# Design review: a minibinder against phenylalanyl-tRNA synthetase subunit alpha

Target, from bacterial phenylalanyl-tRNA synthetase subunit alpha: MQETGLEAELYFLNHYKNIKTFSNGHLKDMRLFGDGYDFYIQTNKQAFLVEVKGIRDKQGALRLTQKEYDQAQAYSHDYVLVVVLNLSEKPYLLSIANPLKHLEFKVCERKQKSILEYHLIGQIK

Starting minibinder, 63 residues: MWKVYLRERGREIEVEVRTPEEVVEELRRRGFPPREVRLAPVRSTELPPEVVDRILDILGEFR

Here is the predicted structure of the unmutated complex.
């Protein structure tokens, strides 16, 4: 987990209640299990699997691991991708439920380790 | 007693347990491999947060 990722996660932990969907949510930290998402948020309506990504600037590249992609696919609208943008200055949150419906990814294989990654076509902004 | 709603590859599973620790035992008794089973988000709001947290910890150990 990179320093940028940790900064984004900390920002999210301190501000997630500003996202209307999560405003009364109970958050469980799931980062240690390596199961394709960072946080489980239980609201009075439903629960969400939340993945947090960080970007230094107002736009940039995104990558999903195989596990993240699989969980996004399996949980569809219950999976929420949160992107913390502009970490270098005044950060803000972008929340995308069911991210595979709204964003297009290309598969990228690392030949030495047979590990798949999923790279956003274009830039999140 | 807690009714716990789970899923395995899209199939919904309901188990009834006295404690969160019994979830894995009941899954094994019914022939569901615990590593393939996740808590179902749709119905988890019916359980107290502390119960959900504990179940997530227990199932997470299989990942």
């Amino acid at each position: 987990m990179q320093e940028t990722g940790l900064e984004a996660e900390l920002y999210f932990l301190n501000h997630y209640k500003n996202i209307k969907t999560f405003s009364n949510g109970h958050l469980k930290d799931m980062r240690l299990f390596g199961d394709g998402y960072d946080f489980y948020i239980q609201t009075n309506k439903q629960a969400f699997l939340v993945e947090v990504k960080g970007i230094r600037d107002k736009q940039g590249a995104l990558r999903l691991t195989q596990k993240e992609y699989d969980q996004a696919q399996a949980y569809s609208h219950d999976y929420v991708l949160v992107v913390v943008l502009n970490l270098s200055e005044k950060p803000y949150l972008l929340s995308i439920a069911n991210p595979l419906k709204h964003l297009e990814f290309k598969v990228c294989e690392r030949k030495q380790k047979s590990i798949l990654e999923y790279h956003l076509i274009g830039q999140i902004k | 007693m807690w009714k716990v709603y789970l899923r395995e590859r899209g199939r919904e599973i309901e188990v009834e347990v006295r404690t969160p620790e019994e979830v894995v035992e009941e899954l094994r008794r019914r022939g569901f491999p615990p590593r393939e089973v996740r808590l179902a988000p749709v119905r988890s709001t019916e359980l107290p947060p502390e119960v959900v947290d504990r179940i997530l910890d227990i199932l997470g150990e299989f990942r």

The site combined target strands carrying His26, Lys28, Tyr40, Gln42 and Ala47 with nearby loops and a helix bearing Ala74 and Tyr75. A long binder loop paired backbones with target Ala47 through Pro41, while the binder's second helix lay across target His26, Lys28, Met30 and Tyr40.

All structures and binding effects here were computed and would need experimental confirmation. Each design was made from, and compared with, the best so far, called the working design.

## The long loop and the adjoining helix

S44L with G60F pushed predicted binding sharply downward. Binder Ser44 had hydrogen-bonded to target Tyr40 and Gln42, while binder Gly60 had only grazed target Phe33. The variant could not be placed reliably, so the lost hydroxyl and the added bulk both remained possible causes.

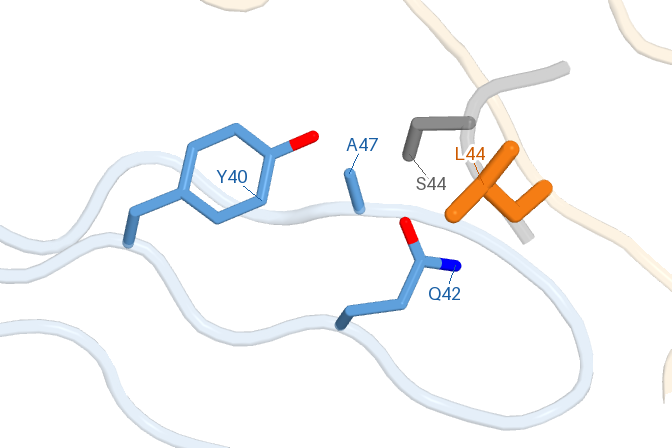
S44L beside target Tyr40, Gln42 and Ala47, with the old side chain gray, the new one orange and target residues blue. Dashes in these pictures mark polar contacts in a single prediction; the text follows the consensus of the predictions, so the two can differ.

Computed for V42R: much tighter binding. The binder's valine had scarcely reached target Asp78. Arginine formed a salt bridge with it, hydrogen-bonded to target His77 and packed against both, suggesting that a long, positive side chain suited this acidic spot. V42R entered the working design.

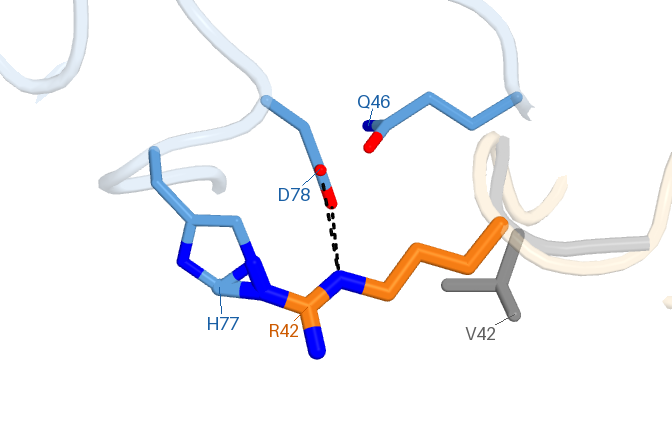
V42R with target Gln46, His77 and Asp78.

Predicted affinity after R42Q, V52M, G60A and E61Y was greatly reduced. No dependable pose emerged. Neutral glutamine could not keep the salt bridge to target Asp78, a plausible cost, but the design also replaced binder Val52, which had rested on target Tyr40 and Gln42.

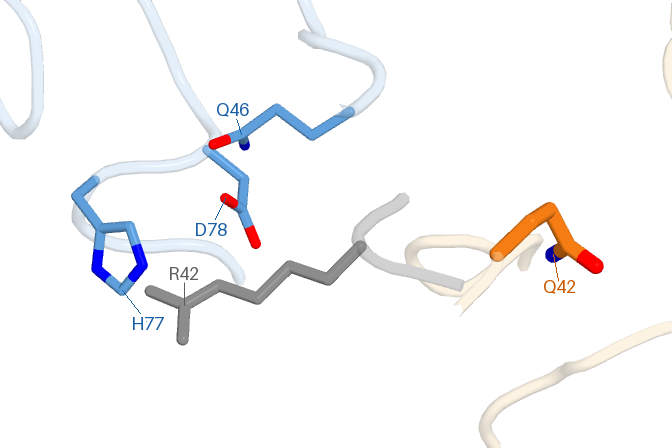
R42Q overlaid on the earlier pose, near target Gln46, His77 and Asp78.

By the model's reckoning, the P41L variant was a far weaker binder than the working design. Besides its backbone pairing, binder Pro41 had nestled among target Ala47, Leu49, Tyr75 and Asp78. Leucine left the placement uncertain, so proline's compact ring probably mattered for fit, loop shape or both.

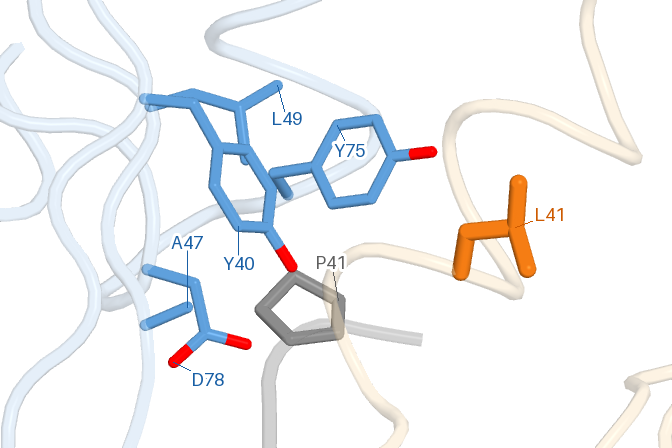
P41L overlaid on the earlier pose, among target Tyr40, Ala47, Leu49, Tyr75 and Asp78.

Together, L39M and T45N moved predicted binding upward, and both were kept. Binder Met39 packed against target Tyr40 and made a backbone hydrogen bond to Tyr75, residues that leucine had only brushed. Binder Asn45 hydrogen-bonded to the backbone of target Asn44 and Lys45, where threonine had merely packed. Either substitution could have supplied the gain.

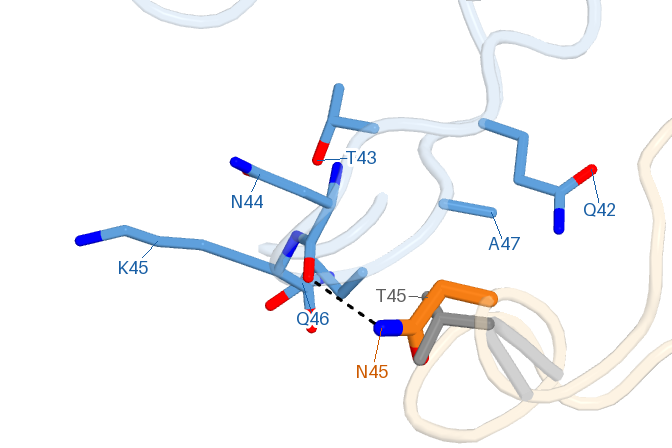
T45N beside the target stretch from Gln42 to Ala47.

The computation for A40F, P49I, L56V and D57N gave much weaker binding, with no trustworthy pose. Binder Leu56 had covered target Lys28, Met30 and Tyr40, and binder Asp57 had formed a salt bridge with that lysine. Shortening one and neutralizing the other may have hurt, though neither was tested alone.

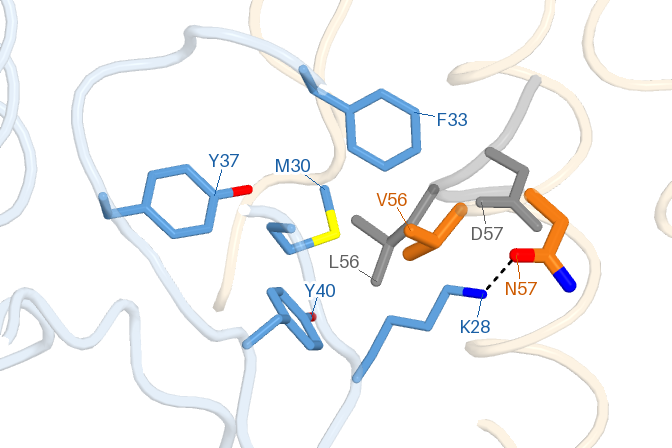
L56V and D57N with target Lys28, Met30, Phe33, Tyr37 and Tyr40.

Modelled affinity after N45E and E61R fell steeply. Neither new side chain held a steady contact, and binder Asn45's bonds to the target backbone disappeared. Binder Ser44 also lost its bonds to target Tyr40 and Gln42, suggesting a wider disturbance of the loop.

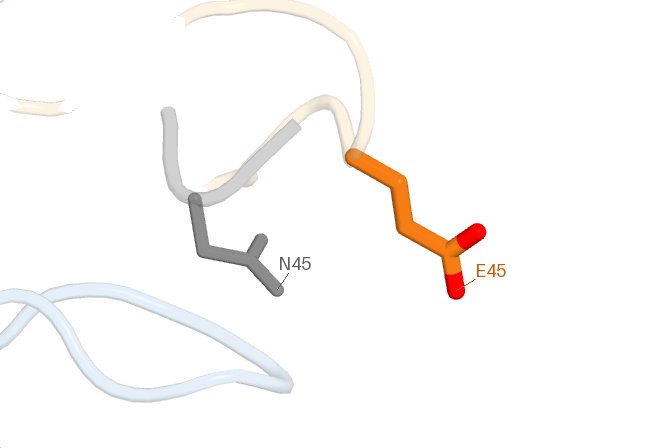
N45E, with the old binder overlaid on the new pose.

The model rated the variant with L47V and G60E a far weaker binder. Binder Leu47's backbone bond to target Gln42 was lost. Binder Glu60 reached target Met30 and Phe33 but sat close to Asp35, where like charges may have repelled. Binder Pro41 and Arg42 also lost packing, despite new contacts at neighbouring positions.

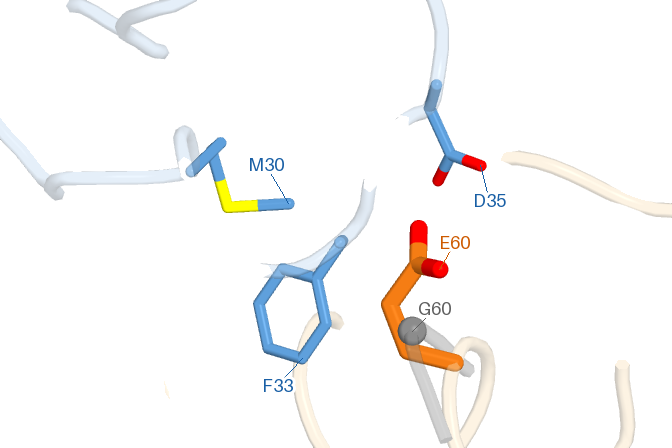
G60E with target Met30, Phe33 and Asp35.

## The periphery and the start of the second helix

Basically, P33D moved predicted binding nowhere, and it was not kept. Neither proline nor aspartate at this binder position made lasting contact with the target.

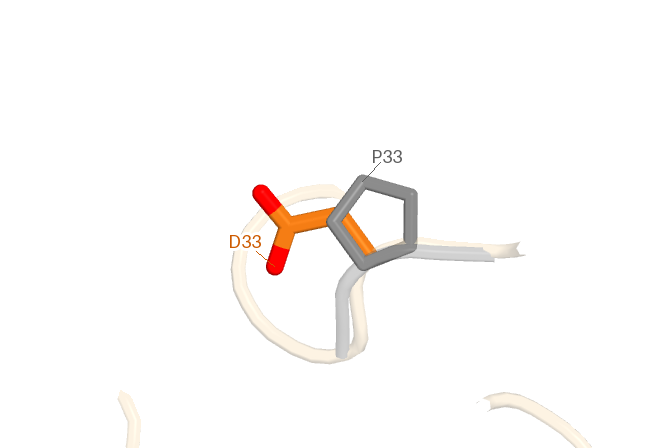
P33D, with no target residue near enough to draw.

Computed for F32I, M39L, S44N and P49L: tighter binding. Binder Leu49 extended proline's packing on target His26 to Gln42. Binder Ala40 gained a backbone bond to target Tyr40, and binder Arg42 gained packing on target Gln46, while position 32 stayed out of contact. Hydrogen bonds were lost at binder positions 39, 44, 45 and 47, so the contacts did not single out a cause. All four substitutions were carried forward, restoring the original Leu39.

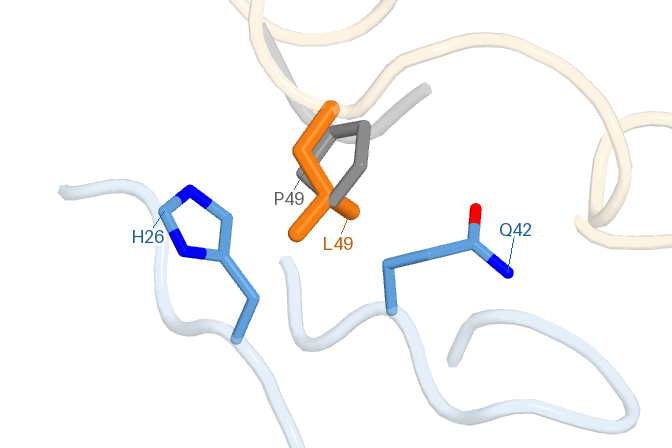
P49L with target His26 and Gln42.

## Around target Tyr75, Tyr40 and Lys28

Expected affinity after R7Y and A40I was greatly reduced, and the pose was unresolved. Binder Arg7 had hydrogen-bonded to the backbone of target Ala74 and lain against Tyr75. Tyrosine may have failed to reproduce that reach, or branched isoleucine may have disturbed the backbone bond to target Tyr40.

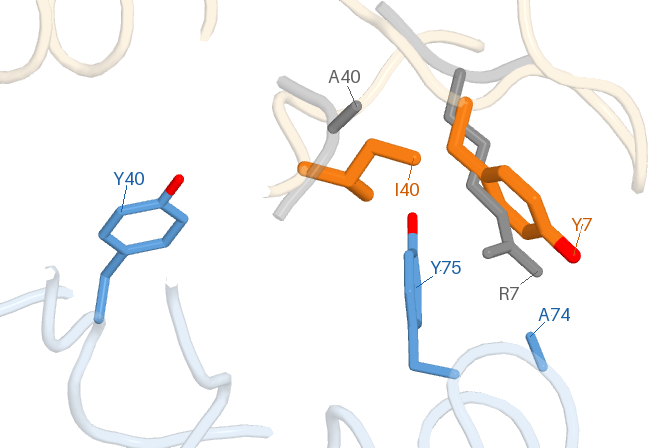
R7Y and A40I with target Tyr40, Ala74 and Tyr75.

By the model's estimate, the variant with A40I, R42H, L49T and D53Y bound far more weakly. Binder Thr49 hydrogen-bonded to target Gln42, and binder Tyr53 to the backbone of target His26 and Gln42. However, binder His42 offered target Asp78 a hydrogen bond in place of a salt bridge, and backbone-mediated bonds vanished at binder positions 7, 40, 41 and 45. The new helix contacts apparently could not compensate.

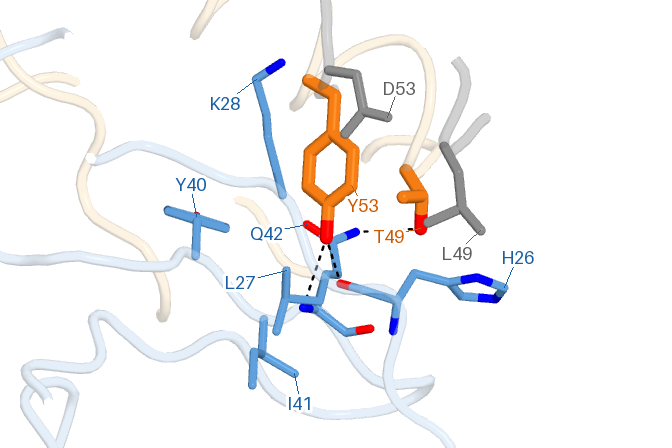
D53Y and L49T with target residues including His26, Lys28, Tyr40 and Gln42.

D53V with E61D drove predicted binding far downward. Binder Val53 packed against target Lys28, Met30 and Phe33 but lacked aspartate's hydrogen bond to His26. Binder Arg38 left target Asp35 for Gln71, Ala74 and Tyr75, which suggested that the binder had shifted across the site.

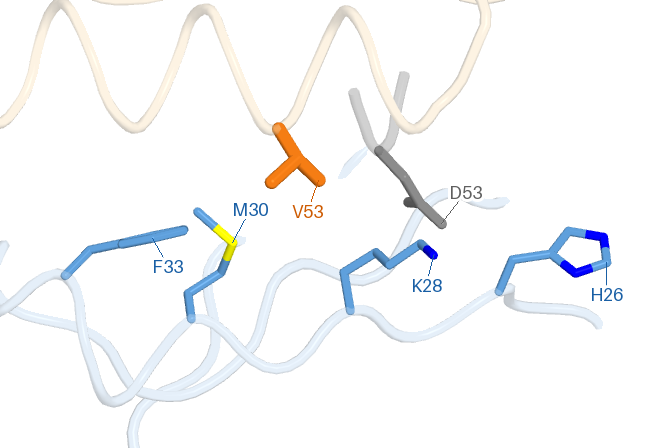
D53V with target His26, Lys28, Met30 and Phe33.

Much weaker binding was computed for A40D with L56R, without a credible pose. Binder Leu56 had lain on target Met30, Tyr40 and Lys28, so arginine plausibly brought an unwelcome positive charge to a greasy patch beside a lysine. The aspartate's share could not be separated.

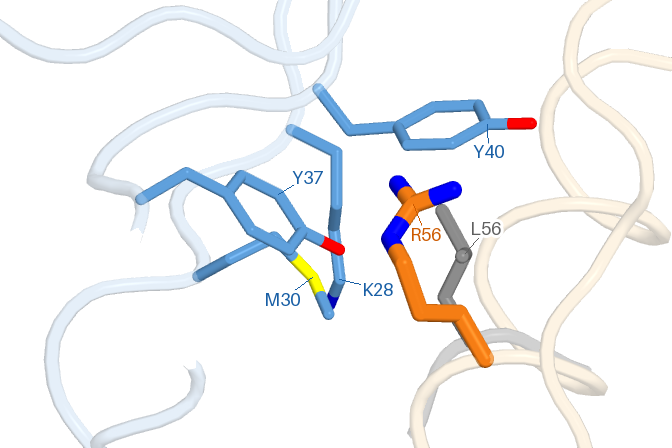
L56R overlaid on the earlier pose, near target Lys28, Met30, Tyr37 and Tyr40.

## The long loop and its flanks

Predicted affinity after L39I, R42V, N45Y and G60Y dropped heavily. The binder could not be positioned with confidence. Returning to Val42 undid an earlier gain and probably contributed, while replacing binder Asn45 put its bond to the backbone of target Asn44 at risk.

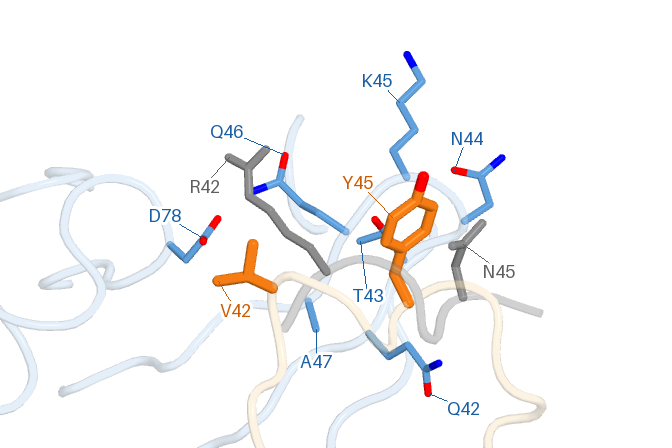
N45Y and R42V with target Gln42 through Ala47 and Asp78.

The model judged the L49Q variant about as good a binder as the working design, which stayed unchanged. Glutamine preserved the packing on target His26 and Gln42 and hydrogen-bonded to the histidine, while binder Asp53 lost its own bond there. The exchange may have evened out.

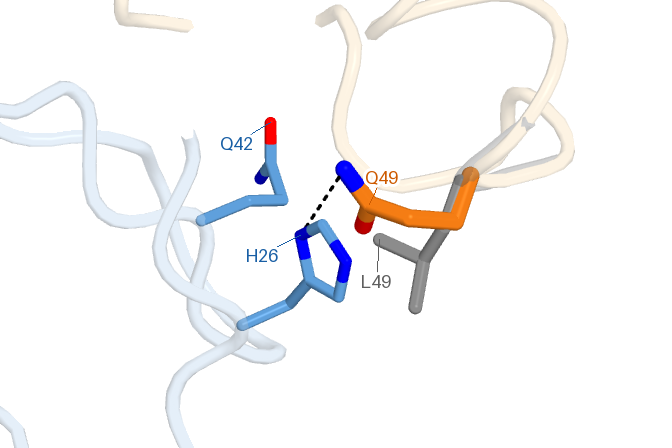
L49Q with target His26 and Gln42.

R7E with L39F sent predicted binding sharply downward and left no reliable pose. Glutamate could not donate a side-chain hydrogen bond to the backbone of target Ala74 as arginine could, and phenylalanine may have crowded target Tyr40, where leucine had fitted. Either might have been responsible.

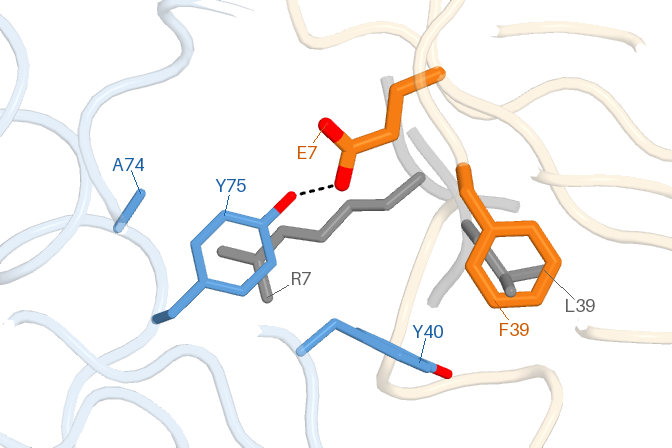
R7E and L39F with target Tyr40, Ala74 and Tyr75.

Computed for A40G: essentially unaltered binding. Glycine retained the backbone bond to target Tyr40, implying that alanine's methyl group added little. The working design kept Ala40.

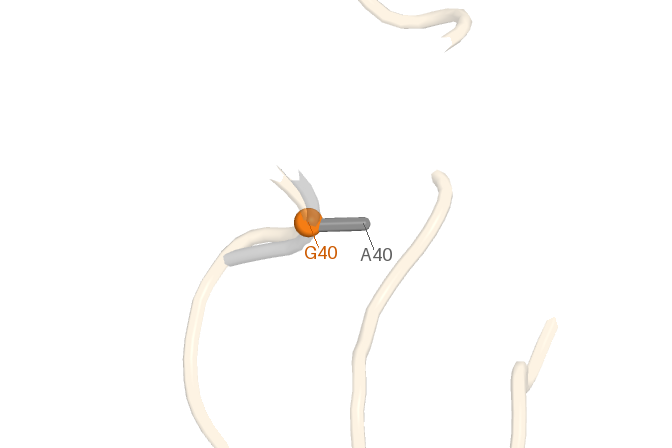
A40G, with no target residue near enough to draw.

Expected affinity after R38W and L49Q was much reduced. Tryptophan gave up binder Arg38's salt bridge to target Asp35 and only skimmed the surface, while binder Gln49 packed on target His26 alone. Binder Pro41, Arg42 and Asn45 also lost packing. Since L49Q by itself had been neutral, R38W was the likelier cause.

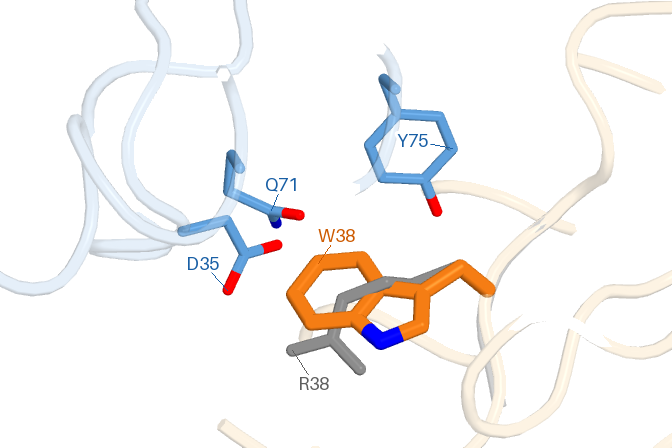
R38W with target Asp35, Gln71 and Tyr75.

## The interface as a whole

The best design carried F32I, V42R, S44N, T45N and P49L. It was predicted to bind far better than the start, with a confidently modelled interface.

Final sequence: MWKVYLRERGREIEVEVRTPEEVVEELRRRGIPPREVRLAPRRNNELPLEVVDRILDILGEFR

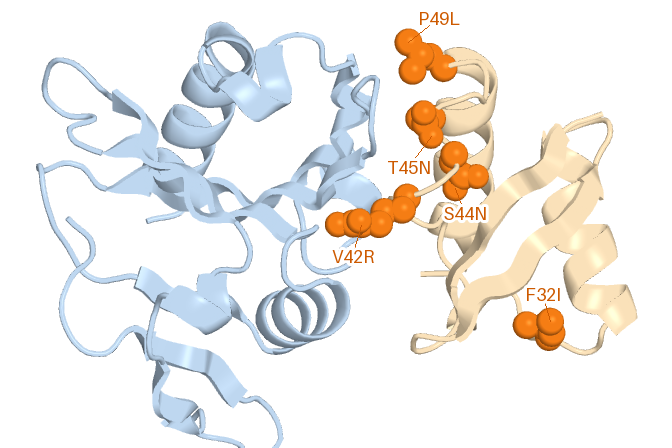
The whole final complex, with the target pale blue, the binder pale orange and side chains that differ from the start as orange spheres.

The predictions favored a binder loop with a compact proline at 41, against target Ala47, Leu49 and Tyr75, followed by a long, positive arginine at 42 for target His77 and Asp78. Single substitutions supported both choices. Binder position 40 accepted alanine or glycine, and position 49 accepted leucine or glutamine across target His26 and Gln42.

Evidence from combined substitutions was less certain. It favored binder Arg38 facing target Asp35, binder Arg7 reaching target Ala74 and Tyr75, and a neutral amide at binder position 45 for the target loop's backbone. On the second helix, it favored hydrophobic Leu56 over target Met30 and Tyr40, with the binder's acidic Asp53 and Asp57 serving target His26 and Lys28.

The predictions disfavored designs that removed the salt bridges, enlarged binder position 40, or placed like charges near target Lys28 or Asp35. They also disfavored extra helix contacts that came with the loss of the loop's backbone bonds.